# A Minibinder for a Tetratricopeptide Repeat Protein, Change by Change

The starting design is a helical minibinder of 76 residues that rests its third and fourth helices against its target, a tetratricopeptide repeat protein.

Starting design: GMTKEEIIKEIKELYAELIGPDPKLMAVVAKPDKKTLEAILRVLRLAKETGYKYITIIAAKMTAHSAKSYLEKVAQ

Target: MPESSPETHVIDFRAAEQLLEARDPRGAIRLLDSVITAHPENTAARLLRARAFFLAAQLRPAELEFQIVLEREPDNAFAHFALGRTLERAGRAEEARRHFRLAAALEPRPDFIEAARFALGTGNNDRAPGPQPPDGEPE

Computed backbone of the complex, before any changes:
Amino acid sequence: MPESSPETHVIDFRAAEQLLEARDPRGAIRLLDSVITAHPENTAARLLRARAFFLAAQLRPAELEFQIVLEREPDNAFAHFALGRTLERAGRAEEARRHFRLAAALEPRPDFIEAARFALGTGNNDRAPGPQPPDGEPE
Amino acid sequence: GMTKEEIIKEIKELYAELIGPDPKLMAVVAKPDKKTLEAILRVLRLAKETGYKYITIIAAKMTAHSAKSYLEKVAQ
Repeated sequence: MPESSPETHVIDFRAAEQLLEARDPRGAIRLLDSVITAHPENTAARLLRARAFFLAAQLRPAELEFQIVLEREPDNAFAHFALGRTLERAGRAEEARRHFRLAAALEPRPDFIEAARFALGTGNNDRAPGPQPPDGEPE
Repeated sequence: GMTKEEIIKEIKELYAELIGPDPKLMAVVAKPDKKTLEAILRVLRLAKETGYKYITIIAAKMTAHSAKSYLEKVAQ
């Protein structure tokens, strides 16, 4: 494989961050596609692309990318929170709440705690916790 | 809040209850800093409170990752 300069991918990563701040998530995705193709193990780049997918309203790609991040970093509180937001927008409120509660347990930030309390959509707020289906994982 | 010793004791109890005994891991669970241990405890408590298997799996992975990082750090 051709060896890419570490400085080139750092520059592309920082440029992608700036594109997200400028509300150009599709531009950010294009830069991050190059970074991730060259370094598929780069979890920070995957997390940033997942955020870009979310901002571009590409909810299924965002969900899949956040799940890859969480397979690698299961205690990443922000990734759980962001996955919760993605599931919430997809209408999967109970799954979202589970991730919001986990984000708040991992890192008790006011916004994570608020999301765990207020992501309790219709019919979820007062339900007793039940056992998960034996092999059910959040989609 | 809780002392580090109290946190470690509850982690060991919850881990054995929810995941199962792991003497090798428990021998090193005391070594991470208090902040790391507090996070592990909060996730274990959530797993017990909810009964959700996927949270129990996350608590197990998180505890194991923390122990491995500590063992590697000490070995240097």

On binder helix 3, Arg42 hydrogen-bonds to the backbone of target Ala105 and Leu106, Val43 lies against target Leu102, Ala105 and Leu106, and Leu46 meets target Arg101. On helix 4, Tyr54 touches target Arg98 and Ile58 touches target Leu102. Farther along, Lys61 and His65 rest on Pro74 in a target loop, while Met62 spans target Asp75 and Leu106.

All structures and binding outcomes here are computer predictions, not measurements. Each trial alters the parent sequence, meaning the best design so far.

## Trial 1

Problem: What happens with phenylalanine in place of Val43, on binder helix 3?

Solution: Predicted affinity is lower. Valine fits against target Leu102, Ala105 and Leu106, whereas the variant cannot be placed on the target reliably. A rigid aromatic ring may be too bulky for this spot, however hydrophobic its surroundings.

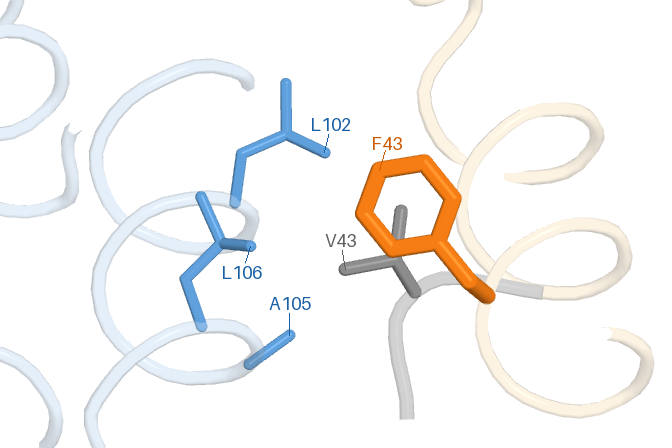
Phenylalanine (orange) in place of Val43 (gray), with target Leu102, Ala105 and Leu106 (blue). Only one of the repeated predictions is pictured each time, with dashes for its possible hydrogen bonds; some don't hold up in repeat predictions, and the text doesn't count them.

## Trial 2

Problem: How does the binder fare with valine in place of Met62, on helix 4?

Solution: The modelled interface improves greatly, and the change is carried forward. Valine keeps methionine's contacts with target Asp75 and Leu106 and adds Pro74. Elsewhere, binder Tyr54 now touches and hydrogen-bonds to target His99. The shorter, less flexible side chain may let the whole helix settle more snugly.

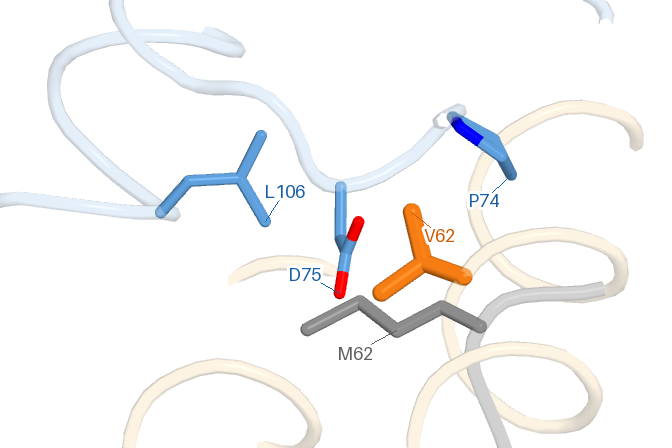
Valine in place of Met62, with target Pro74, Asp75 and Leu106.

## Trial 3

Problem: What follows from histidine in place of Asp33, in a binder loop, together with aspartate in place of Glu49, on helix 3?

Solution: The variant is predicted to bind far worse. Position 33 has no lasting target contact either way. Glu49 forms a salt bridge with target Arg101 that aspartate, one carbon shorter, does not. Lost reach is a plausible cause, though the two changes are not tested separately.

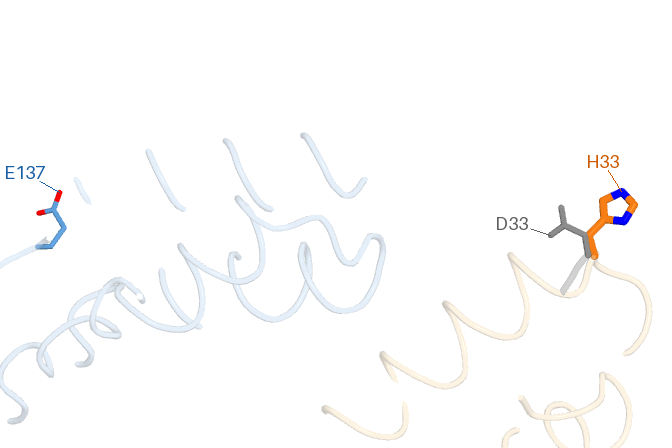
Histidine in place of Asp33, with target Glu137.

## Trial 4

Problem: What does threonine in place of Lys61 do on binder helix 4?

Solution: It is expected to hurt badly. Both residues touch target Pro74, but in the parent sequence lysine also forms a salt bridge with target Glu71. Threonine has neither the length nor the charge for that pairing, which probably explains the drop.

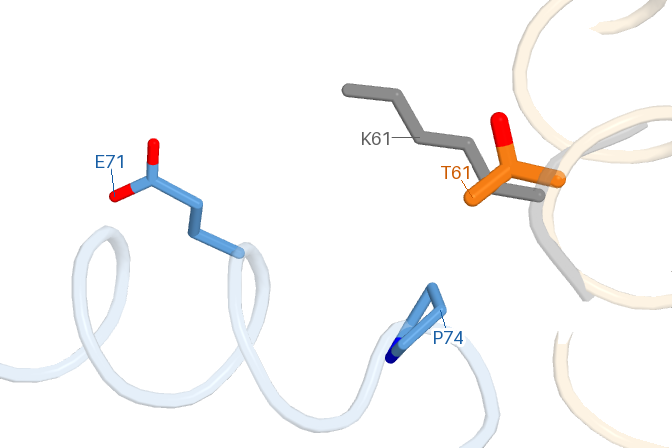
Threonine in place of Lys61, with target Glu71 and Pro74.

## Trial 5

Problem: Suppose the binder has leucine in place of Pro32, in a loop, and lysine in place of Tyr54, on helix 4. What results?

Solution: Predicted affinity is higher, and both changes join the parent sequence. Position 32 stays off the interface. Lysine gives up tyrosine's contact and hydrogen bond with target His99 and finds no steady partner, while binder Ile55 comes to rest on target Arg98. These contacts do not clearly explain the gain, and neither change can take sole credit.

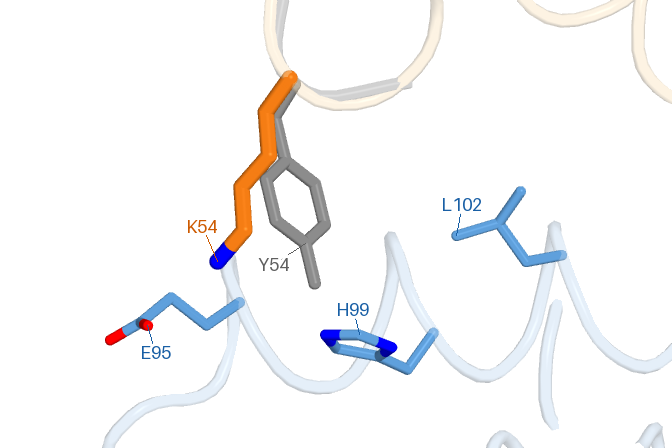
Lysine in place of Tyr54, with target Glu95, His99 and Leu102.

## Trial 6

Problem: How does leucine in place of Ile58, on binder helix 4, compare?

Solution: The modelled interface deteriorates. Both isomers lie against target His80 and Leu102, so the contacts alone offer no explanation. Isoleucine branches closer to the backbone, and that shape may fit more comfortably than leucine's.

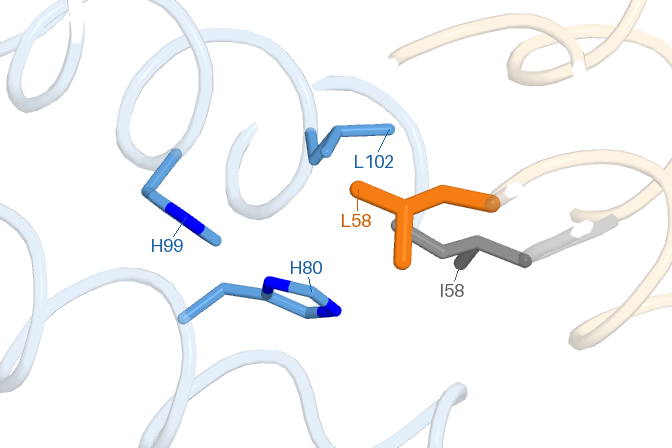
Leucine in place of Ile58, with target His80, His99 and Leu102.

## Trial 7

Problem: What comes of phenylalanine in place of Ala39, on binder helix 3?

Solution: Predicted affinity is much lower. Alanine's methyl group sits against target Leu106, and with phenylalanine no trustworthy bound arrangement emerges. The likely difficulty is fitting a broad, stiff ring where the two proteins come close.

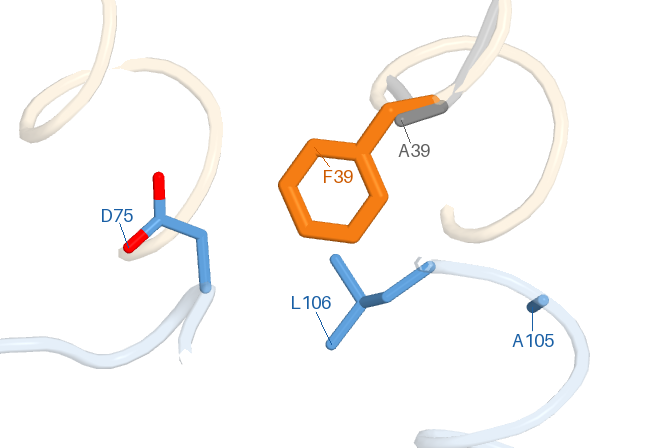
Phenylalanine in place of Ala39, overlaid on the parent's pose, with target Asp75, Ala105 and Leu106.

## Trial 8

Problem: What is the effect of aspartate in place of Tyr52, in a binder loop?

Solution: The change is expected to help, and it is kept. Tyrosine simply leans on target Arg98, whereas aspartate forms a salt bridge with it. Binder Ile55 also gains a contact with target Leu102. An opposite charge seems to suit this arginine better than an aromatic neighbour does.

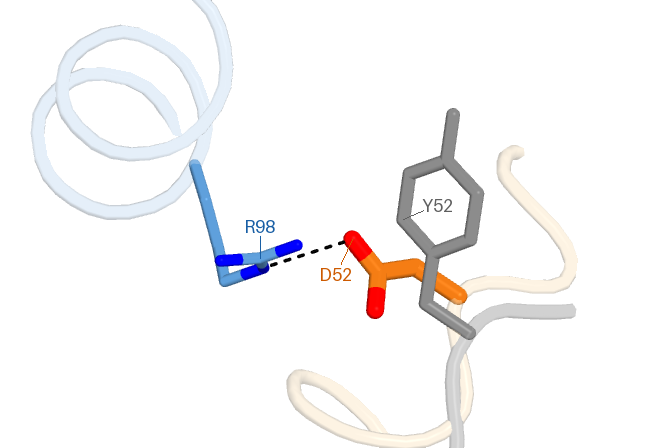
Aspartate in place of Tyr52, with target Arg98.

## Trial 9

Problem: Where does lysine in place of Ala39 leave the binder?

Solution: Predicted affinity is about the same, so alanine stays. In this parent sequence alanine only grazes target Ala105 and Leu106. Lysine lies along target Asp75 and Leu106 and forms a salt bridge with the aspartate. The cost of ordering a flexible chain and drawing its charge out of water may cancel that benefit.

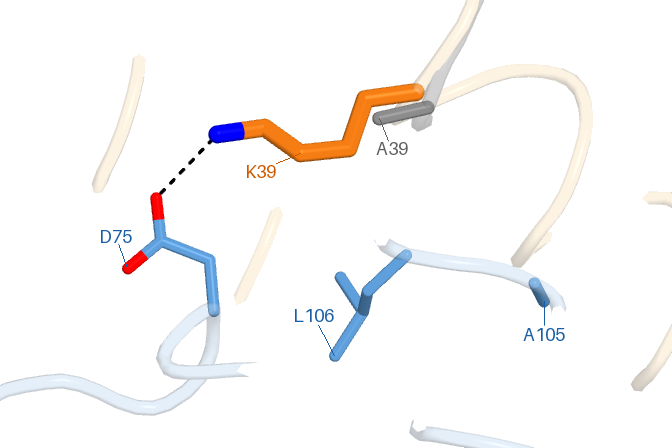
Lysine in place of Ala39, with target Asp75, Ala105 and Leu106.

## Trial 10

Problem: What about lysine in place of Val62, on binder helix 4?

Solution: The modelled interface deteriorates sharply. Lysine keeps the contacts with target Asp75 and Leu106 and adds a salt bridge to Asp75, but loses Pro74. Methionine also misses that proline, which suggests that a compact fit matters more here than charge pairing.

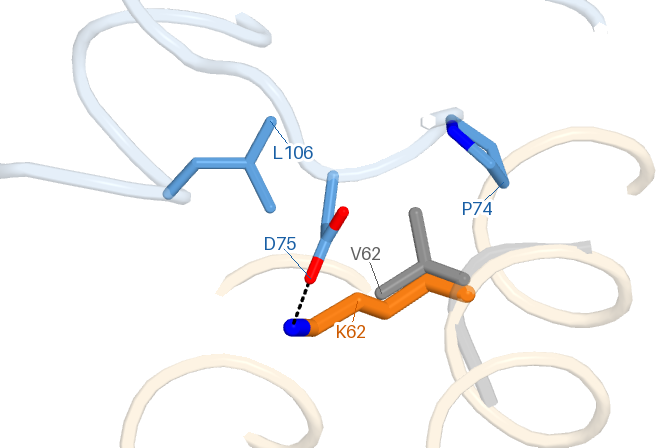
Lysine in place of Val62, with target Pro74, Asp75 and Leu106.

## Trial 11

Problem: How does the binder respond to methionine in place of Arg42, on helix 3, plus arginine in place of His65, on helix 4?

Solution: It is predicted to bind much worse. Methionine still touches target Ala105 but loses Pro108 and the hydrogen bonds to the backbone of Ala105 and Leu106. Binder Val43 also parts from target Ala105, and binder Ile55 from target Leu102. The new Arg65 keeps the contact with target Pro74 and hydrogen-bonds to the backbone of target Arg72. Losing the Arg42 anchor is the likelier cause, but the paired changes leave that unproven.

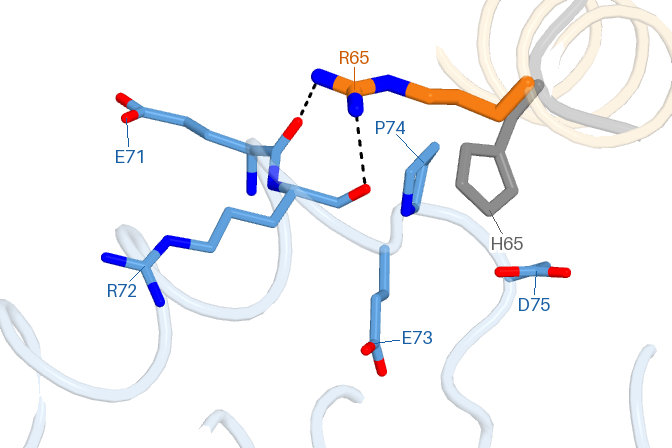
Arginine in place of His65, with target Glu71 through Asp75.

## Trial 12

Problem: What do isoleucine in place of Val28, on binder helix 2, and isoleucine in place of Thr63, on helix 4, do together?

Solution: Predicted binding holds level, and neither is adopted. Neither position steadily touches the target, before or after. Binder Ile58 loses its contact with target His80 at no apparent cost.

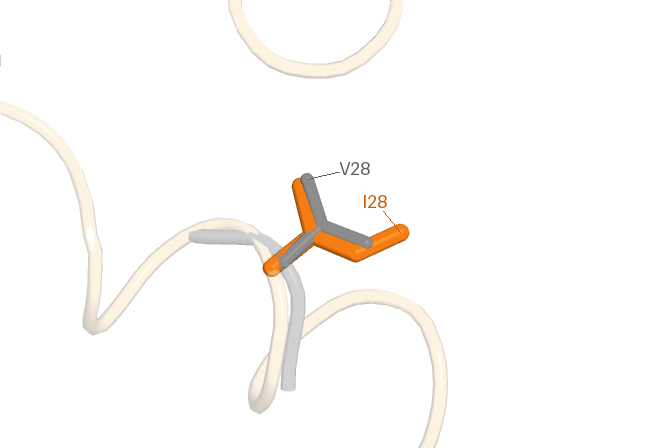
Isoleucine in place of Val28, with no target residue near enough to draw.

## Trial 13

Problem: How does leucine in place of Val43 perform on binder helix 3?

Solution: The modelled interface is about as good as before, and valine remains. Both side chains meet target Ala105 and Leu106. Set beside phenylalanine in trial 1, this suggests room for one more aliphatic carbon, though not for a ring.

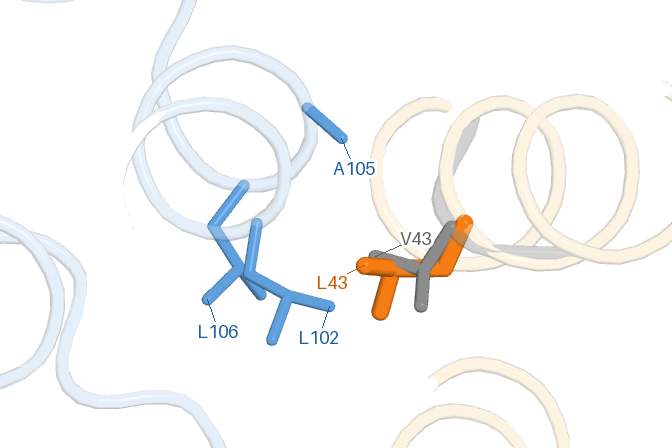
Leucine in place of Val43, with target Leu102, Ala105 and Leu106.

## Trial 14

Problem: On binder helix 4, what follows from alanine in place of Ile58 and alanine in place of Ser66?

Solution: Predicted affinity hardly moves, and the parent sequence stands. Ala58 retains target Leu102 but loses His80, while Ala66 gives up serine's faint contact with target Asp75. The contacts do not explain why alanine is tolerated at 58 when leucine is not. An awkward shape may cost more than a gap, or the change at 66 may compensate.

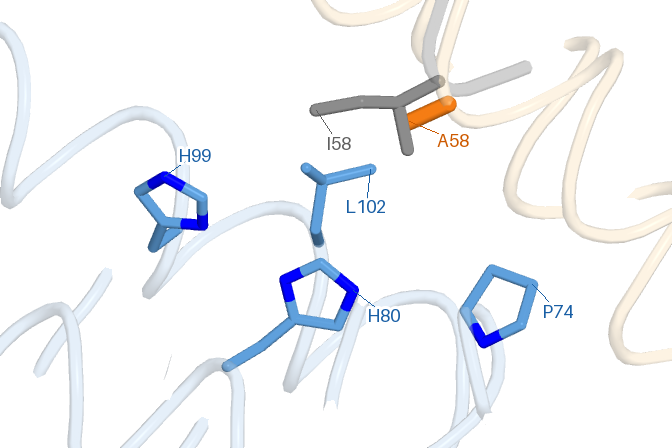
Alanine in place of Ile58, with target Pro74, His80, His99 and Leu102.

## Trial 15

Problem: What does leucine in place of Lys35 do on binder helix 3?

Solution: It is expected to make little difference and is not kept. Neither residue holds a contact with the target, so removing the charge presumably leaves the interface undisturbed.

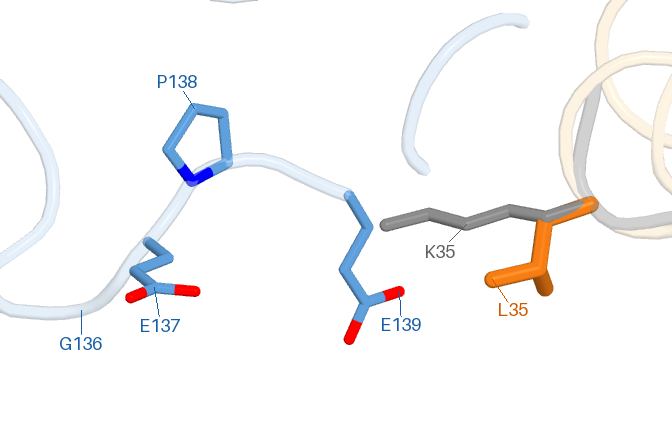
Leucine in place of Lys35, with target Gly136 through Glu139.

## Trial 16

Problem: How does the binder fare with isoleucine in place of Lys35?

Solution: It is predicted to bind about equally well, so lysine stays. Isoleucine finds no stable partner on the target either. Added hydrophobic surface seems to offer nothing without something to rest against.

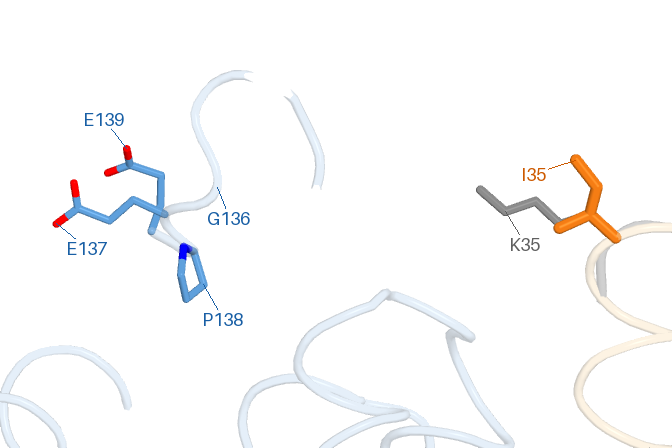
Isoleucine in place of Lys35, with target Gly136 through Glu139.

## Trial 17

Problem: What results from tryptophan in place of Ala39, on binder helix 3, with glutamine in place of Asp52, in the loop?

Solution: Predicted affinity is far lower. In the parent sequence, Ala39 brushes target Ala105 and Leu106 and Asp52 pairs with target Arg98; the variant's placement is too uncertain to assign contacts. Tryptophan may crowd the interface, as suspected for phenylalanine, and glutamine lacks the charge for a salt bridge. Either or both could be responsible.

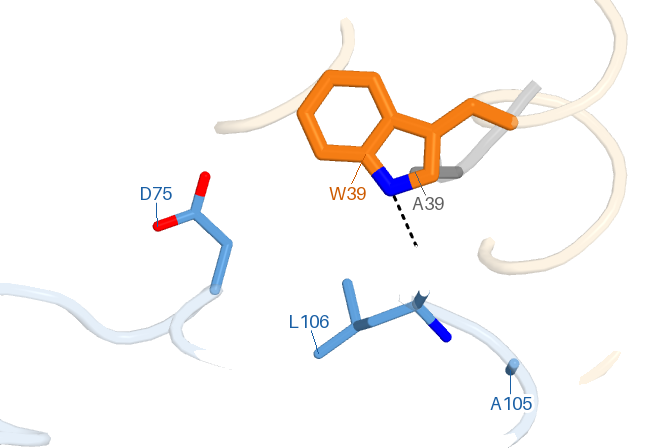
Tryptophan in place of Ala39, with target Asp75, Ala105 and Leu106.

## What the target asks of a binder

The best design is the parent sequence established in trial 8, carrying Leu32, Asp52, Lys54 and Val62. It is predicted to bind far better than the starting design, and its interface is modelled with confidence.

Final design: GMTKEEIIKEIKELYAELIGPDPKLMAVVAKLDKKTLEAILRVLRLAKETGDKKITIIAAKVTAHSAKSYLEKVAQ

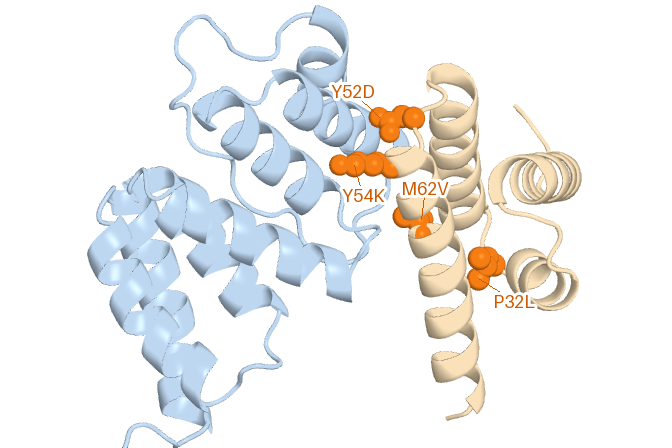
The final complex, with the target pale blue, the binder pale orange and side chains that differ from the start as orange spheres.

The predictions favor an aliphatic centre, with binder Val43, Leu46, Ile55, Ile58 and Val62 covering the surface around target Leu102 and Leu106. Compact valine suits position 62, where it also reaches target Pro74. Position 43 accepts valine or leucine, and 58 prefers isoleucine to leucine.

Around that centre, they favor well-placed polar groups on the binder: Asp52 for target Arg98, Lys61 near target Glu71 and Pro74 and, judging from paired changes, Arg42 for the target backbone and Glu49 near target Arg101. The salt bridges of Lys61 and Glu49 appear in only some models. Binder Lys54 ends up against the like-charged target Arg98, so its own merit is uncertain.

The predictions argue against aromatic rings at binder positions 39 and 43, long side chains at 62, and trading a snug fit for an extra salt bridge.